Minibinder variants against the Streptomyces CRISPR-associated protein Cas_Csd1

Target: MTTTQPSPAHLCGQLYATLHTLRAIGKRDRQLANDSFLDRAKRHPGPQLREHLKKAGEHLLAARTRGPKHGQAADEVFRAIADFVPPNGRFPDYLDTKSQADFASGFHSQFGKYALTHDALFR

Starting binder: MALESFRRTRASIRASGLSPAEKGYFIKFFLIAFIVNHPGDDDSDEERTEIVRILKDFLAEMKAAQ

Modelled complex:
Amino acid sequence: MTTTQPSPAHLCGQLYATLHTLRAIGKRDRQLANDSFLDRAKRHPGPQLREHLKKAGEHLLAARTRGPKHGQAADEVFRAIADFVPPNGRFPDYLDTKSQADFASGFHSQFGKYALTHDALFR
Amino acid sequence: MALESFRRTRASIRASGLSPAEKGYFIKFFLIAFIVNHPGDDDSDEERTEIVRILKDFLAEMKAAQ
Repeated sequence: MTTTQPSPAHLCGQLYATLHTLRAIGKRDRQLANDSFLDRAKRHPGPQLREHLKKAGEHLLAARTRGPKHGQAADEVFRAIADFVPPNGRFPDYLDTKSQADFASGFHSQFGKYALTHDALFR
Repeated sequence: MALESFRRTRASIRASGLSPAEKGYFIKFFLIAFIVNHPGDDDSDEERTEIVRILKDFLAEMKAAQ
């Protein structure tokens, strides 16, 4: 079936997982996965994603400072950011309940992939 | 910020002596800066879509050149 075409909300969730992972590798900071942060991001992805995108470079540099394994993992995660930018470069300012579920699905699916590859670096 | 300003930046990166991997990082940072600083208030959807398309095409080009 056609379940391989992600919605804008699903892409936002994937990007949020990417930014969370980058921050976790660089700073050991897992706050973005906390329920309150996740709830805010899925309700208002535009402002939240832009806020966390501002810090992506800082987190990449922090990861490189931690060592070559962290730097390499962060480089791979940082490279993925472009994959989750929608065609028009816009994120929804708010999401309804159904779209929030799509966001959560995108977040958990994408974070699962990062966890399989980089679990030891989150600690 | 017009599409023309963006095309000038692409040309500058292209003409640089940087490796394809280094060019890829600059393109990614440019994409991030565009998204963060241009939330969509001033640009048409058509113009934004073209800018994002050009950046993604450039990233694909740099990946292929590695």

All structures and binding changes here are computed predictions, not laboratory measurements.

1. Q: With the starting binder as the baseline, would its replacements I32V, D45E and L59H together mature affinity? A: No, predicted affinity erodes sharply. Binder I32 sits against target L53, F78 and I81, D45 pairs with target R90, and L59 grazes target A82. The variant has no reliable placement. Valine may underfill the hydrophobic patch, but no replacement is isolated.

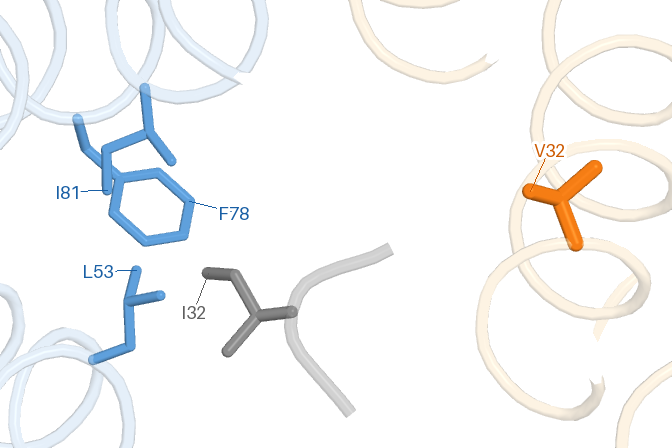
I32V laid onto the baseline pose near target L53, F78 and I81, with the old side chain gray, the new orange and target residues blue. In every panel, a dashed line is a polar contact in that particular model; the description keeps to bonds found in a majority of the models.

2. Q: Could G40Y cost the binder some grip? A: No, the modelled grip stays about as before. This loop position trades a backbone hydrogen bond to target R90 for hydrogen bonds to target R50 and D93, apparently an even exchange. The baseline keeps glycine.

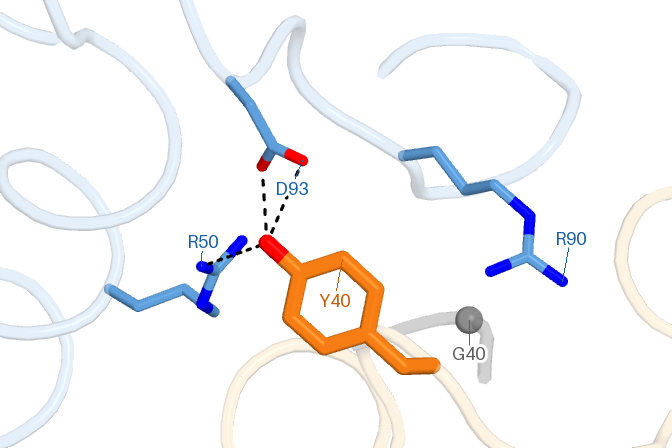
G40Y near target R50, R90 and D93.

3. Q: Hypothetically, would V36E make binding worse or better? A: Far worse, by prediction. V36, on binder helix 2, rests against target L53 and K54. The variant cannot be placed confidently, perhaps because burying a charge beside leucine outweighs any attraction to lysine.

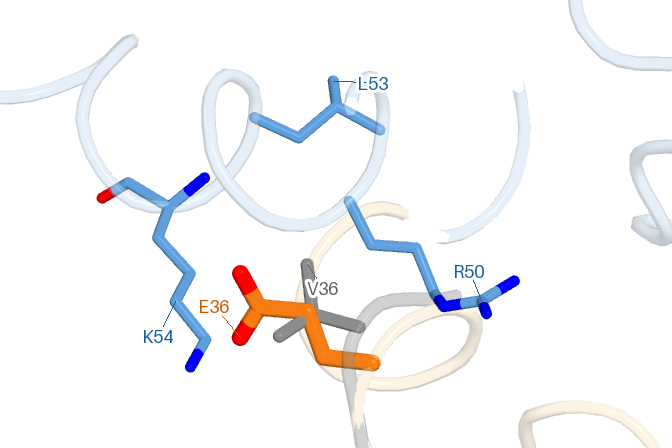
V36E near target R50, L53 and K54.

4. Q: If the L31R variant were made, would it lose grip? A: Yes, its grip is expected to loosen. Binder L31 covers target A82 and V85, small nonpolar residues that probably suit leucine better than charged arginine. The new binding geometry is uncertain.

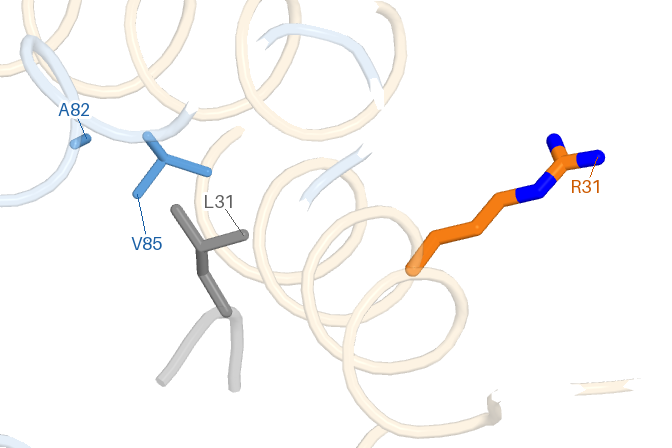
L31R laid onto the baseline pose near target A82 and V85.

5. Q: Imagine a binder differing from the baseline only by F29V and V36Q. How would its affinity compare? A: Computed affinity is much lower, with no dependable pose. Binder F29 lies against target G57 and F78, and V36 against target L53 and K54. Losing the ring, adding polarity, or both may spoil this packing.

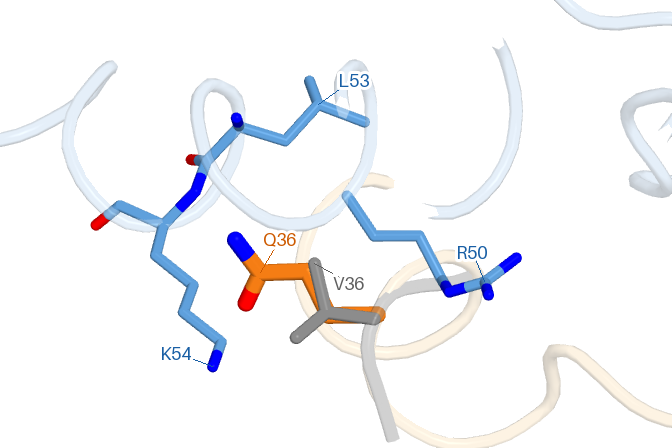
V36Q near target R50, L53 and K54.

6. Q: Would G40D be considered affinity-maturing? A: No, predicted affinity stays flat. Aspartate keeps the backbone hydrogen bond to target R90 and adds a salt bridge to it. Competition from water may cancel the benefit, and the baseline stands.

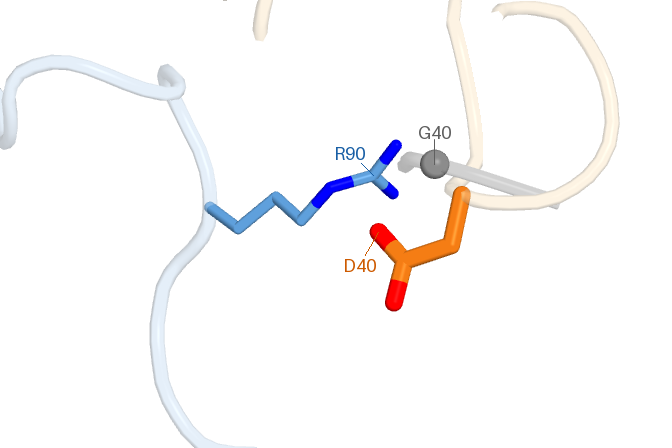
G40D near target R90.

7. Q: Could I35F with V52D cost some grip? A: Yes, the modelled grip loosens greatly. Binder I35 nestles against target V85 and F91, and V52, on helix 3, meets target P87. Phenylalanine may crowd its site and aspartate may bury a charge, but no trustworthy pose shows either.

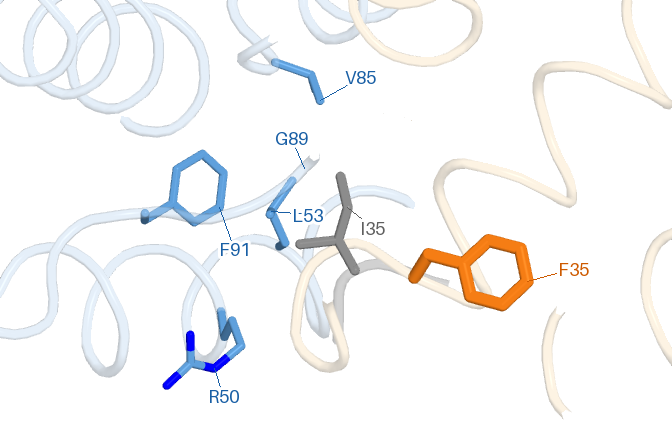
I35F laid onto the baseline pose near target L53, V85 and F91.

8. Q: Would Y25K with D45Y make binding worse or better? A: Much worse, in the prediction. Binder Y25 hydrogen-bonds to target R64 and D75, while D45 pairs with target R90. Lysine may repel R64, and tyrosine cannot form the salt bridge, though the new contacts are unresolved.

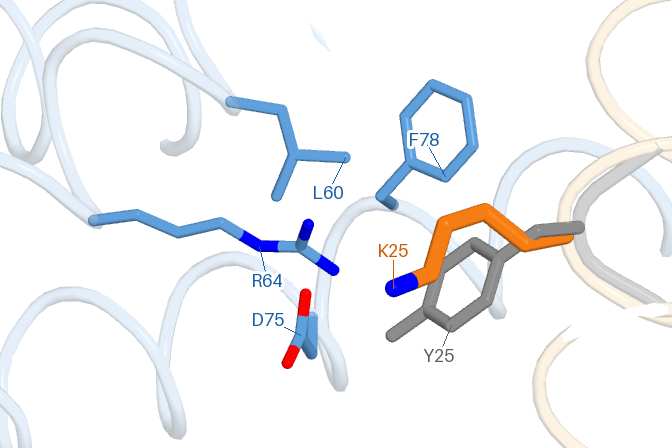
Y25K near target L60, R64, D75 and F78.

9. Q: If a variant carried R48Y, T49M and V52T, would it lose grip? A: Yes, a large loss is predicted, without a clear pose. Binder R48 hydrogen-bonds to the backbone of target N88 and G89, with T49 and V52 beside target P87. Together, the replacements probably disturb how helix 3 holds this loop.

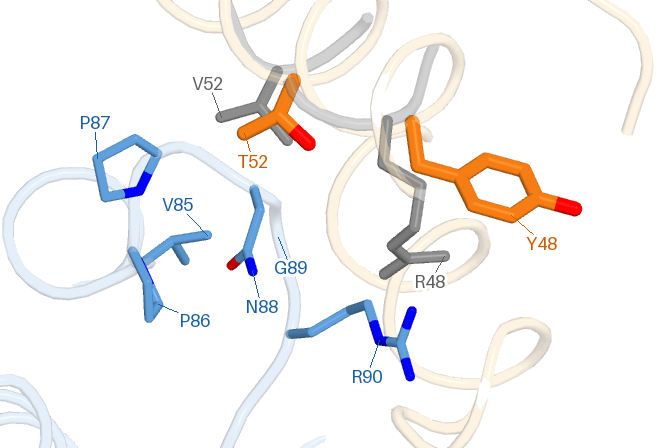
V52T and R48Y beside target V85 through R90.

10. Q: Imagine changing the baseline only by T49R. How would affinity compare? A: Computed affinity is roughly unchanged. Threonine skims target P87 and N88, whereas arginine lies against them. This extra contact seems to add little, and the baseline keeps threonine.

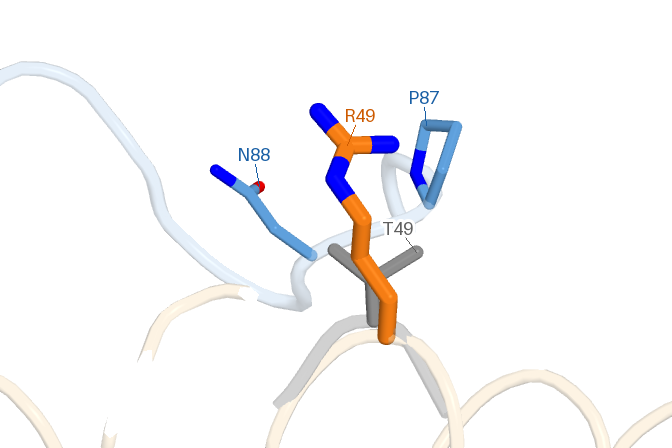
T49R near target P87 and N88.

11. Q: Would I35V with R48V mature affinity? A: No, predicted affinity erodes. Binder V35 still reaches target F91 but not V85, and V48 loses the hydrogen bonds to the target loop. Binder P39 and V52 also lose their packing. Both new side chains may be too short.

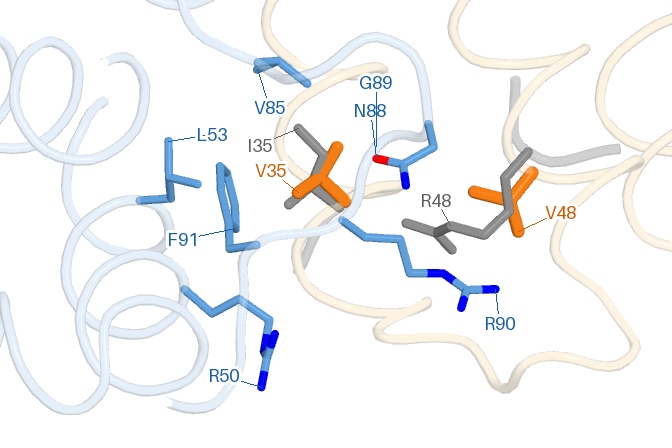
I35V and R48V near target V85, N88, G89, R90 and F91.

12. Q: Could K28R cost the binder some grip? A: No, the modelled grip tightens greatly. Like lysine, arginine on helix 2 lies against target F78 and R79, but it also hydrogen-bonds to the R79 backbone. Its longer reach and branched donor group probably allow this at the same charge. This variant becomes the baseline.

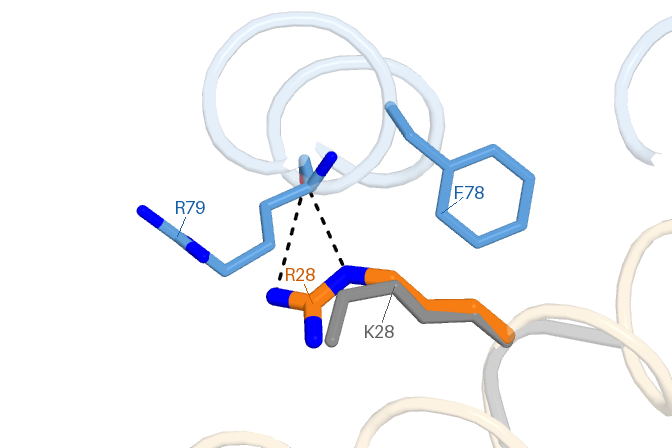
K28R near target F78 and R79.

13. Q: Hypothetically, would R48W make binding worse or better? A: Worse, as computed. Tryptophan still contacts target R90 and removes the nearby like charge, but gives up the hydrogen bonds to target N88 and G89. Binder D43 and D45 lose hydrogen bonds too. Polar anchoring seems to matter more here than bulk.

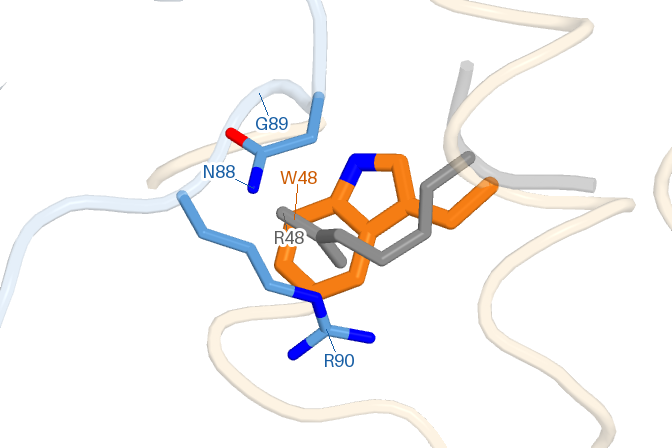
R48W near target N88, G89 and R90.

14. Q: If P39I and G40W were made together, would the binder lose grip? A: No, its expected grip stays about the same. These loop positions release target R50 and R90, but binder H38 engages R50 and binder D41 engages both, plausibly compensating. Neither replacement is kept.

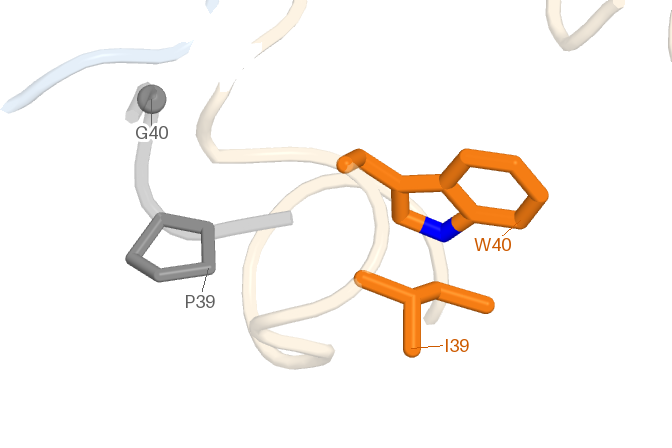
P39I and G40W, with the old binder laid onto the new pose and no target residue close enough to draw.

15. Q: Imagine the baseline with L31N, I35V and P39I. How would affinity compare? A: Predicted affinity is far lower, and the pose is uncertain. The original residues contact target A82, V85, F91 and R50. Since P39I was tolerated alongside G40W, reduced hydrophobic contact at binder positions 31 and 35 is the likelier cause.

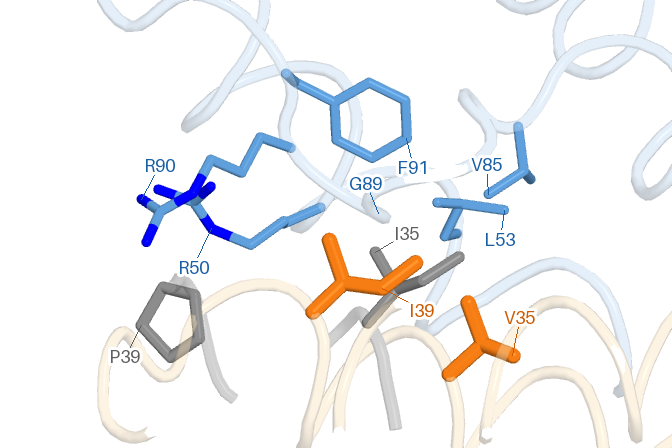
I35V and P39I near target R50, L53, V85 and F91.

16. Q: Would L59P count as affinity-maturing? A: No, computed affinity erodes severely. Binder L59 only brushes target A82, so losing that contact explains little. Proline lacks a backbone hydrogen-bond donor and may distort helix 3. Elsewhere, binder V36 loses contact with target L53.

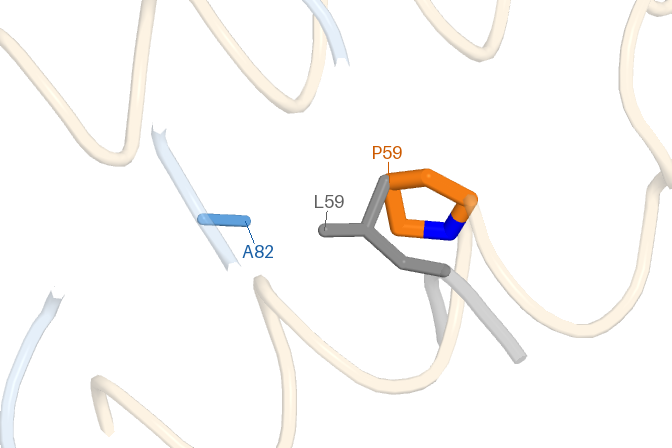
L59P near target A82.

17. Q: Could I35L with D43V cost some grip? A: No, the modelled grip tightens. Binder L35 keeps target V85 and F91 and also reaches L53 and G89. Binder position 43 loses its backbone hydrogen bond to target R90, which now pairs with binder D41. Leucine's shape may fit better, though its effect is not isolated. Both replacements enter the baseline.

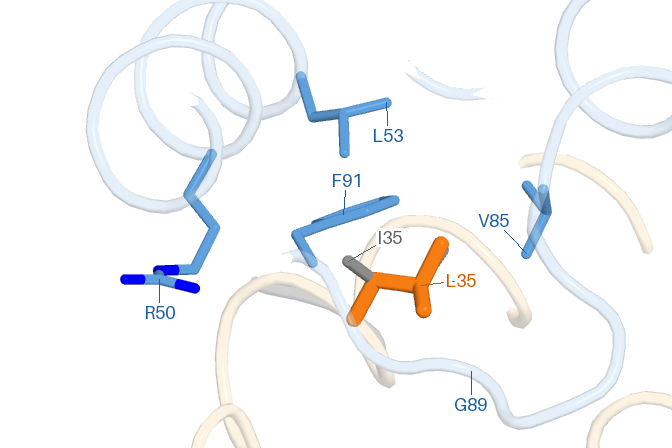
I35L near target L53, V85, G89 and F91.

18. Q: Would T49Q make binding worse or better? A: Neither, by prediction. Glutamine, like threonine, makes only glancing contact with target P87 and N88, consistent with a peripheral position. The baseline stands.

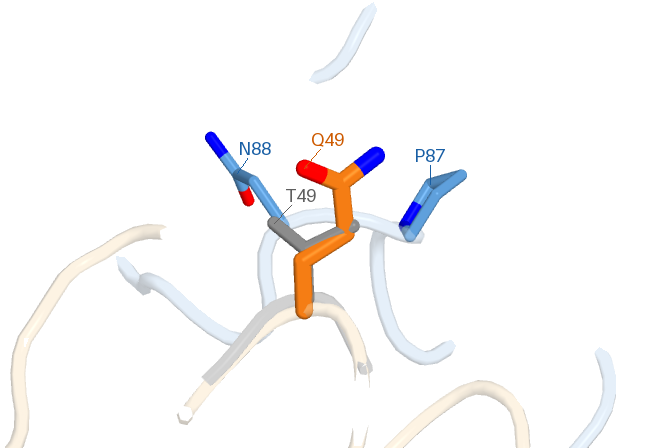
T49Q near target P87 and N88.

19. Q: If a variant carried Y25E, F30A and D41F, would it lose grip? A: No, its grip is predicted to tighten. In this baseline, binder Y25 rests on target L60 and F78. Glutamate instead forms a salt bridge with target R64, despite the like charge of target D75 nearby. Binder position 30 has no stable target contact before or after, and F41 gives up the salt bridge to target R90, while binder G40 and R48 gain hydrogen bonds to that loop. The new charge pair may help, but credit cannot be assigned. All three replacements are kept.

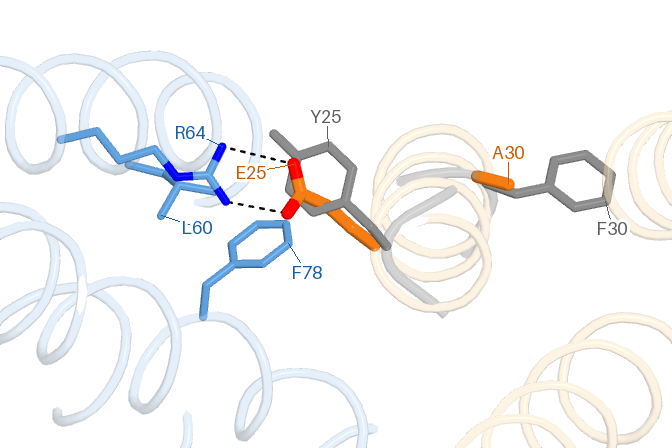
Y25E and F30A, with target L60, R64 and F78.

The best design carries Y25E, K28R, F30A, I35L, D41F and D43V, and is predicted to bind far better than the start.

Final binder: MALESFRRTRASIRASGLSPAEKGEFIRFALIAFLVNHPGFDVSDEERTEIVRILKDFLAEMKAAQ

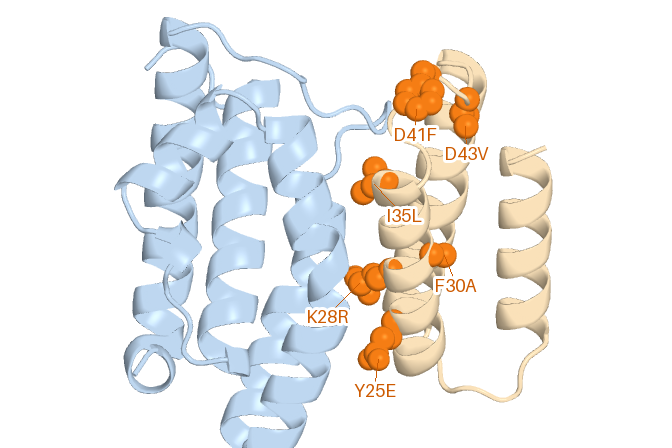
The final complex, with the target pale blue, the binder pale orange and side chains that differ from the start as orange spheres.

Against this target, the predictions favor a nonpolar face on binder helix 2, with F29, L31, I32, L35 and V36 covering the patch around target L53, F78, V85 and F91. Beside it, arginine at binder position 28, reaching the target R79 backbone, is the clearest single gain. Binder L35 and E25 are favored too, though only as parts of combined replacements.

Along the target loop from V85 to R90, the favored binder offers hydrogen-bond donors at R48 and K56, a negative charge at D45 and a small nonpolar side chain at V52, although only R48 is varied alone. Binder positions 39, 40 and 49 tolerate the replacements tried, without benefit. The predictions argue against charged, polar or smaller side chains on the nonpolar face, against giving up the hydrogen bonds of R48, and against proline at position 59 in helix 3.